The target was a MerR family transcriptional regulator from Gammaproteobacteria.

Target sequence: MSEQRPPIEAIDVEEPEALTLYQVCSILELRTEVVCEWVAEGVVQPSGKRLGEWRFAPGQIVRARRARRLQRDLELNTESLPLVLDLLGELEQLRARLRLFEKRFLE

Starting binder: SAEDYIRYLESLVEEGEGVADPEIIEELKRLIEEFPLIQFNPEEAAEALGGLSEDQLSERFMEVLRKIVRLQRIIRSAIERARANQ

The two are predicted to dock like this:
């Protein structure tokens, strides 16, 4: 019996596809050296042991889009991006928790 | 792709020749030789570097990439300064 993949119905959890470096560059309209710089500086963290094996999970794609906006809008150097992205993420989490509290207790 | 990045780095070396510190240029040339070996021929690279495990090779790859990015930044800055003086 050869290898058998599971039926599509058994995999009903949406597994957003991880993207290759080429796909990230294409969809975000970024040059390869920019994304390589971001990985080297910790702005984004793909899985994979070598550049051709890199796979960027959906959370890292979201982070990359945000990094692109921040760099364009705030002219931040690349070294500052991980800190700013982390802080914005924490702020969003705090705001989301506050909205749930307000909805529960102030409606 | 990996090939696109290597092509970019080779172009950067050419543009930086005679503009950036020659020791920085020579170091980037050396790293450009090592980087494709790790990327495209990892088994050969692992053996050449003393029989590295996959995790050690991955660590070496990231070390090389970080060095390349640092030198890339220095060379780009030198090129920008030279162009601003024209």
């Amino acid at each position: 019996m050869s290898e058998q993949r599971p039926p599509i119905e058994a995999i009903d959890v949406e597994e957003p596809e991880a993207l290759t470096l080429y796909q990230v560059c294409s969809i975000l309209e970024l040059r390869t050296e920019v994304v390589c710089e971001w990985v080297a500086e910790g702005v984004v963290q793909p899985s994979g042991k070598r550049l051709g094996e890199w796979r960027f999970a959906p959370g890292q794609i979201v982070r990359a889009r945000r990094a692109r906006r921040l760099q364009r809008d705030l002219e931040l150097n690349t070294e500052s991006l991980p800190l700013v992205l982390d802080l914005l993420g924490e702020l969003e989490q705090l705001r989301a928790r506050l909205r749930l509290f307000e909805k529960r207790f102030l409606e | 792709s990996a090939e696109d990045y290597i092509r970019y780095l080779e172009s950067l070396v050419e543009e930086g020749e005679g503009v950036a510190d020659p020791e920085i240029i020579e170091e980037l040339k050396r790293l450009i030789e090592e980087f494709p070996l790790i990327q495209f021929n990892p088994e050969e690279a692992a053996e050449a570097l003393g029989g590295l495990s996959e995790d050690q090779l991955s660590e070496r790859f990231m070390e090389v990439l970080r060095k390349i990015v640092r030198l890339q930044r220095i060379i780009r800055s030198a090129i920008e300064r030279a162009r601003a003086n024209q």

All structures and binding outcomes here were predicted by computation, and none was measured.

## Candidate 1: Q39E

Binder Q39, in helix 2, lay against target R50 and L51 and hydrogen-bonded to the backbone of target L51 and G52. With Q39E, the candidate ranked far lower than the starting design, and no reliable pose emerged. The contacts did not explain the drop, since glutamate has nearly the shape of glutamine and can also accept hydrogen bonds.

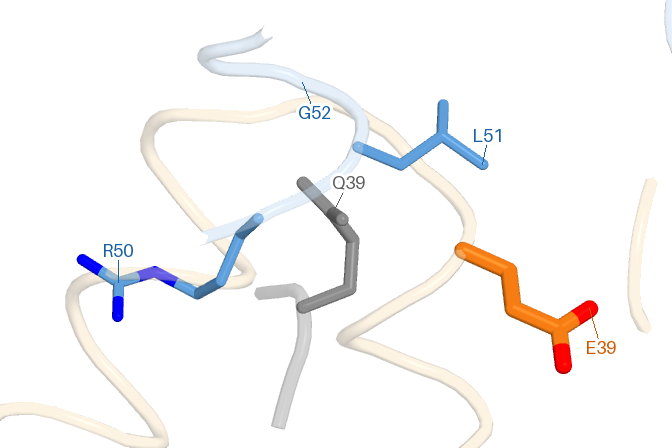
Q39E on the starting pose, with the old side chain in gray, the new one in orange, and target R50, L51 and G52 in blue. Each close-up shows one of several predicted models, with close polar atoms joined by dashes; the text goes by what most predictions agree on, which may be fewer bonds.

## Candidate 2: L65Q

L65Q put an amide in binder helix 4, where leucine had touched target A40 and W54. Predicted binding was weaker than for the starting design, and the binder's placement was uncertain. A polar side chain probably made a poorer partner for the alanine methyl and the tryptophan ring.

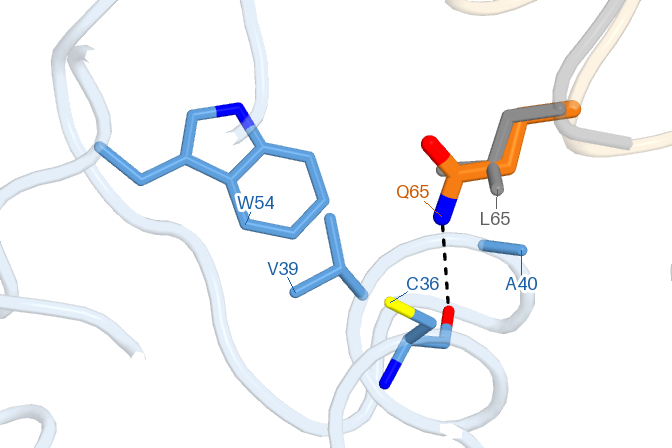
L65Q beside target C36, V39, A40 and W54.

## Candidate 3: P42E

In binder helix 3, P42 rested against target R50. The replacement P42E was predicted to weaken binding greatly and gave no dependable pose. Although glutamate could in principle pair with arginine, proline's compact ring or its restraint on the backbone may have mattered more.

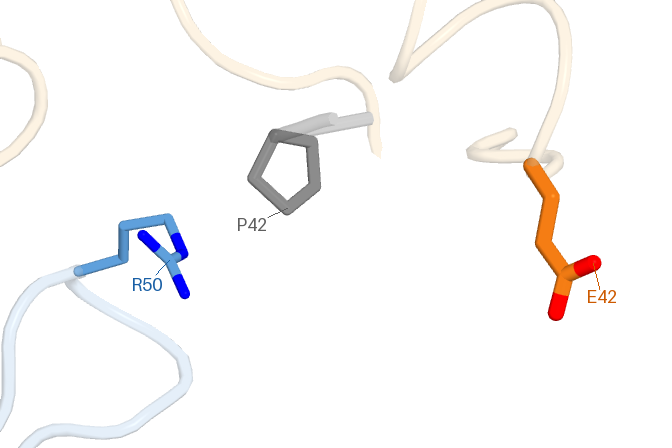
P42E on the starting pose, next to target R50.

## Candidate 4: Y8N and L65I

Y8N replaced a tyrosine of binder helix 1 that touched target E33, while L65I changed the leucine against target A40 and W54. This candidate ranked far lower than the starting design and could not be placed with confidence. The lost aromatic surface or isoleucine's branching close to the backbone could have been responsible, but neither replacement was tried alone.

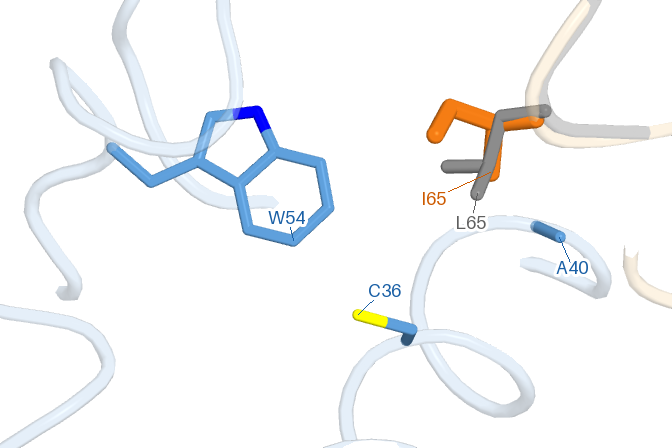
L65I on the starting pose, with target C36, A40 and W54.

## Candidate 5: Y5F

Y5F removed only the hydroxyl from a tyrosine in binder helix 1 that contacted target T32, E33 and C36. Predicted binding was much weaker, with no trustworthy pose. The hydroxyl may have suited this partly polar patch, although Y5 had shown no hydrogen bond to the target that would account for so large a loss.

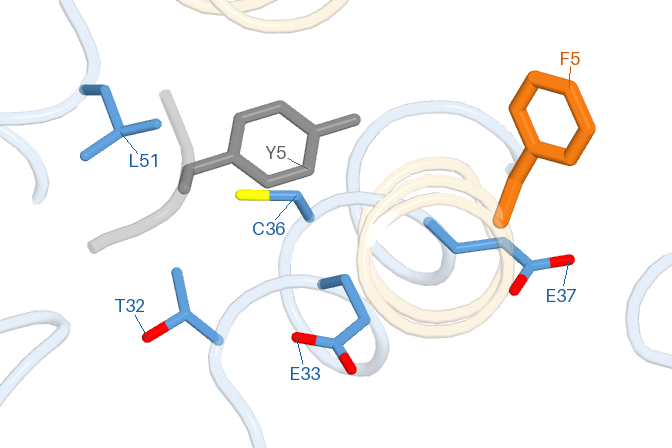
Y5F on the starting pose, near target T32, E33 and C36.

## Candidate 6: Y5R

Y5R placed a positive charge where the same binder tyrosine had met target T32, E33 and C36. It ranked far lower than the starting design, and its contacts could not be established. An acidic neighbor was apparently not enough to make flexible arginine a substitute for the flat phenol ring.

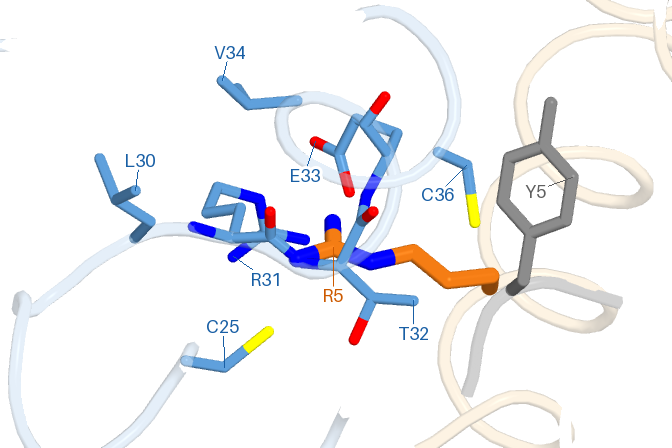
Y5R on the starting pose, among target residues including R31, T32, E33 and C36.

## Candidate 7: Q39W

Q39W put a large aromatic group in place of the binder glutamine that touched target R50 and L51 and bonded to the target backbone at L51 and G52. The replacement was predicted to weaken binding, and the pose was uncertain. Tryptophan lacks a side-chain oxygen to accept hydrogen bonds, so it probably could not engage that backbone in the same way.

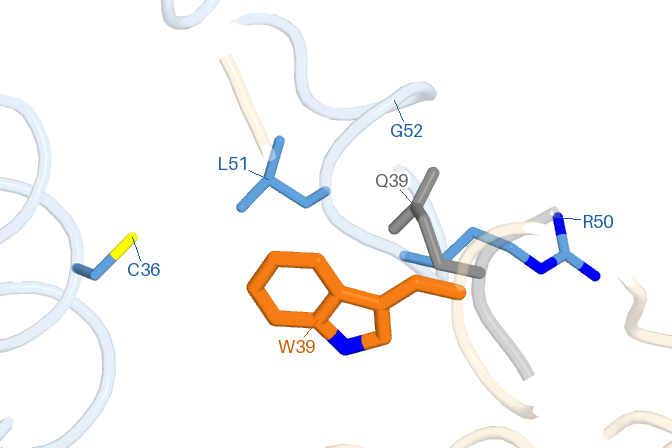
Q39W with target C36, R50, L51 and G52.

## Candidate 8: S1N and Y8E

S1N changed the binder's first residue, which only grazed target T32 and L51, and Y8E changed the tyrosine against target E33. Together they left predicted binding far weaker, without a reliable pose. Repulsion between binder E8 and target E33 was a plausible cause, though the effect of S1N was not separated out.

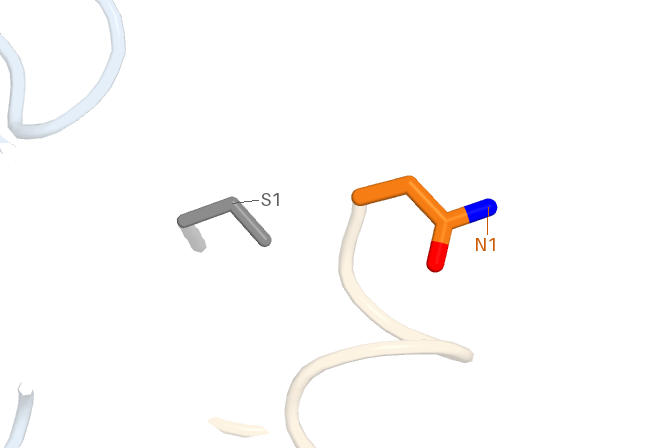
S1N on the starting pose, with no target residue near enough to draw.

## Candidate 9: Y5L and R73Y

This candidate combined Y5L, at the binder's contact with target T32, E33 and C36, and R73Y in helix 4, where arginine had formed salt bridges with target E37 and E41. It ranked far lower than the starting design and had no well-defined placement. Tyrosine cannot supply arginine's charge, and leucine lacks the phenol ring, so either replacement may have contributed.

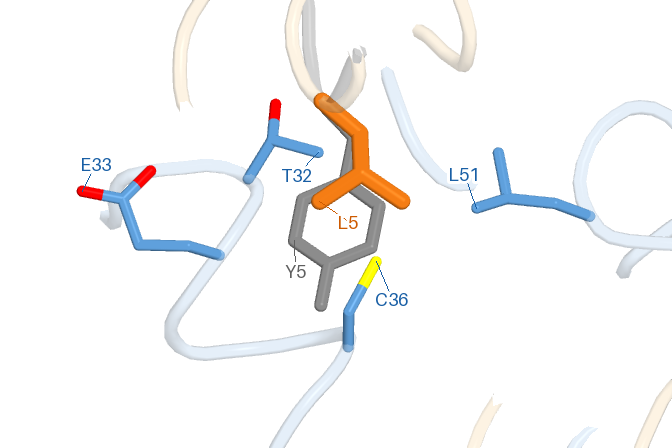
Y5L on the starting pose, beside target T32, E33, C36 and L51.

## Candidate 10: S1T and L57V

S1T and L57V altered binder residues at the margin of the interface: S1 brushed target T32 and L51, and L57, in helix 4, just reached target R50. The pair was predicted to weaken binding sharply, leaving the pose in doubt. Such light contacts did not explain the result, though threonine and valine both branch near the backbone and might have disturbed the binder's own structure.

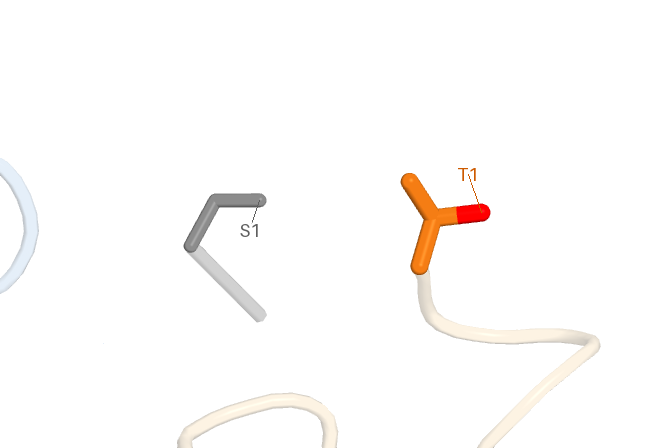
S1T on the starting pose, with no target residue in drawing range.

## Candidate 11: D55E and F61Y

In binder helix 4, D55E lengthened the acid that formed a salt bridge with target K49, and F61Y added a hydroxyl to the ring nestled against target R50, L51 and W54. Predicted binding was far weaker, so the starting design remained the running best. No convincing complex was modeled. The longer acid may have misaligned the salt bridge, or the hydroxyl may have fitted poorly near the target's leucine and tryptophan.

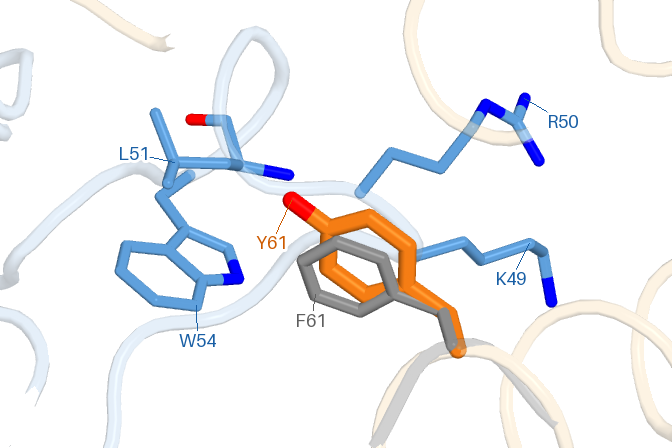
F61Y on the starting pose, with target K49, R50, L51 and W54.

## Candidate 12: K67R

K67R exchanged one positive side chain for another at a position in binder helix 4 that had no consistent contact with the target. The candidate ranked higher than the starting design and became the running best, so K67R was carried forward. R67 made no lasting target contact either, and binder Q39 lost its hydrogen bond to the backbone of target G52. The contacts did not account for the gain, which might have come from arginine's somewhat greater tendency to form helices.

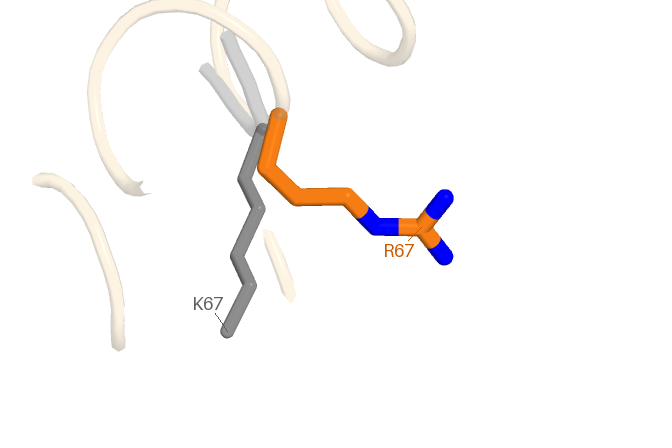
K67R, with no target residue close enough to show.

## Candidate 13: Q39M and E54T

In the running best, binder Q39 touched target R50 and L51 and bonded to the L51 backbone, while binder E54, in helix 4, formed a salt bridge with target R50. Adding Q39M and E54T gave a candidate that ranked far lower. The binder adopted a different pose, with M39 against target L87 and E90, and T54 touching target L98 and hydrogen-bonding to target E102. Removing the amide and the acid together probably loosened its hold on the target loop around R50.

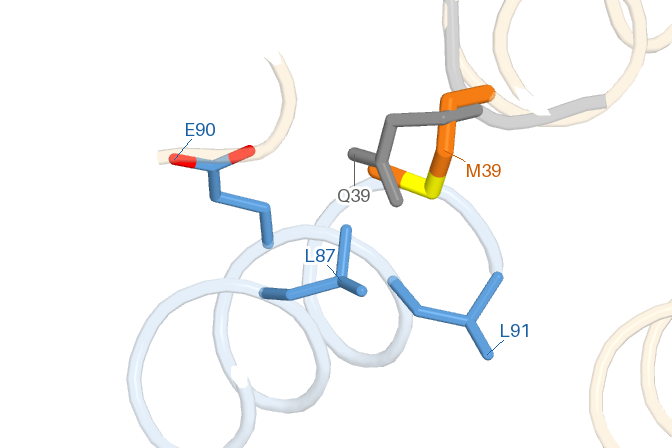
Q39M with the earlier binder laid onto the new pose, near target L87, E90 and L91.

## Candidate 14: E54F and F61S

E54F replaced the binder acid paired with target R50, and F61S replaced the ring against target R50, L51 and W54. Relative to the running best, predicted binding was much weaker, and no pose could be trusted. The combined loss of a salt bridge and of aromatic packing was the likely reason, with the share of each unknown.

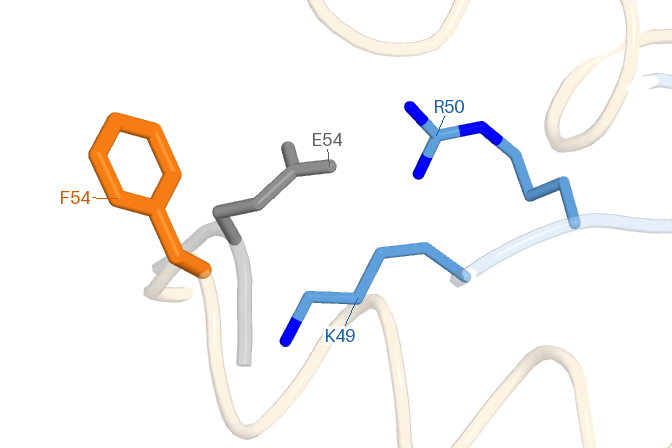
E54F on the earlier design's pose, beside target K49 and R50.

## Candidate 15: E54Y and V69R

E54Y changed the binder's salt-bridge partner for target R50, and V69R changed a helix 4 valine lying against target E37 and A40. These replacements were predicted to weaken binding greatly compared with the running best, and the binder's position was unresolved. Arginine may have been too bulky beside target A40 despite the nearby acids, or the missing charge at binder position 54 may have dominated.

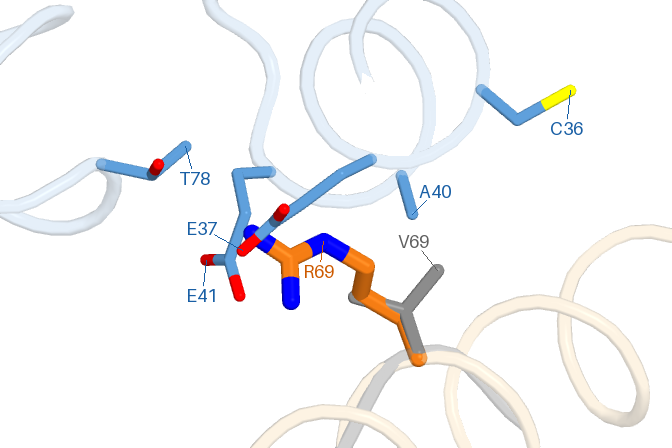
V69R on the earlier design's pose, with target C36, E37, A40, E41 and T78.

## Candidate 16: F61L and M62F

F61L and M62F moved an aromatic ring one step along binder helix 4, where F61 had contacted target R50, L51 and W54, and M62 had touched target V39. The candidate ranked far lower than the running best and lacked a dependable pose. Both positions stayed hydrophobic, which suggested that shape mattered at one or both.

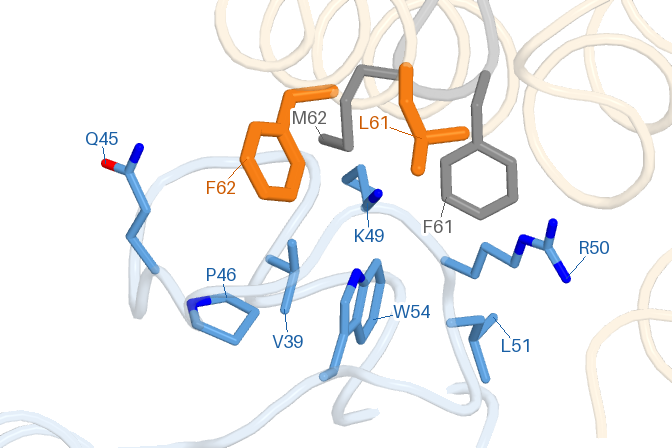
F61L and M62F among target residues including V39, R50, L51 and W54.

## Candidate 17: R30S and Q39E

Both replacements lay in binder helix 2. R30S removed an arginine with no persistent target contact, and Q39E changed the glutamine that touched target R50 and L51 and bonded to the L51 backbone. The pair was predicted to strengthen binding, and both joined K67R in the new running best.

S30 likewise had no regular contact with the target. E39 kept the glutamine's contacts and regained the hydrogen bond to the backbone of target G52, and its negative charge may have suited a loop bearing target K49 and R50. Yet Q39E alone had ranked far lower than the starting design, so its effect apparently depended on R30S, K67R or both. The gain could not be assigned to either new replacement by itself.

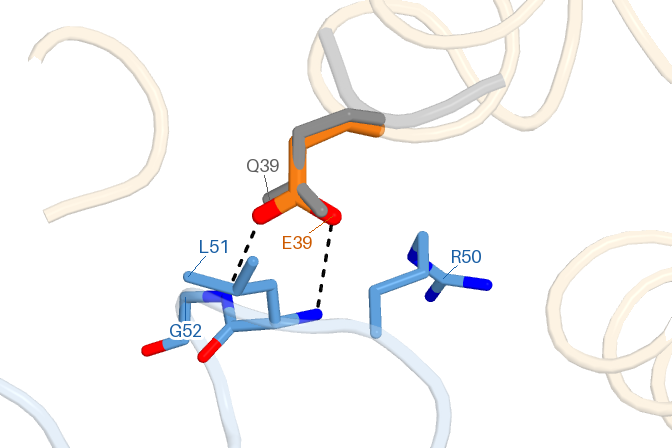
Q39E alongside target R50, L51 and G52.

## The final design and what the predictions favored

Candidate 17, carrying R30S, Q39E and K67R, was the best overall. It ranked far higher than the starting design, and its interface was modeled with confidence.

Final binder: SAEDYIRYLESLVEEGEGVADPEIIEELKSLIEEFPLIEFNPEEAAEALGGLSEDQLSERFMEVLRRIVRLQRIIRSAIERARANQ

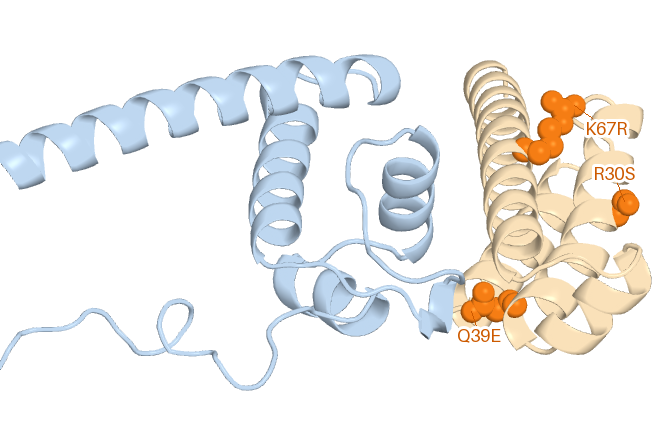
The whole final complex, with the target in pale blue, the binder in pale orange, and the side chains changed by R30S, Q39E and K67R as orange spheres.

Along the target loop from K49 to W54, the predictions favored acids beside well-fitted nonpolar groups. Binder E54 and D55 formed salt bridges with target R50 and K49, respectively, while binder F35, P42 and F61 supplied rings for packing. Binder position 39 suited a hydrogen-bond acceptor for the target backbone: glutamine, or glutamate when accompanied by S30 and R67.

Along the target helix from E33 to E41, they favored tyrosines at binder positions 5 and 8 against target E33, and aliphatic L65 and V69, together with R66, around target A40. Positively charged binder R73 paired with target E37, E41 and E79.

The predictions argued against replacing binder Y5 even with phenylalanine, or putting tryptophan at 39, glutamate at 42 or glutamine at 65. Candidates that altered binder Y8, E54, D55, F61, V69 or R73 also ranked far lower, though always with a second replacement present. Overall, the predictions favored preserving the shapes and charge pairs of the interface, and judging each replacement together with the rest of the binder, including positions that did not steadily touch the target.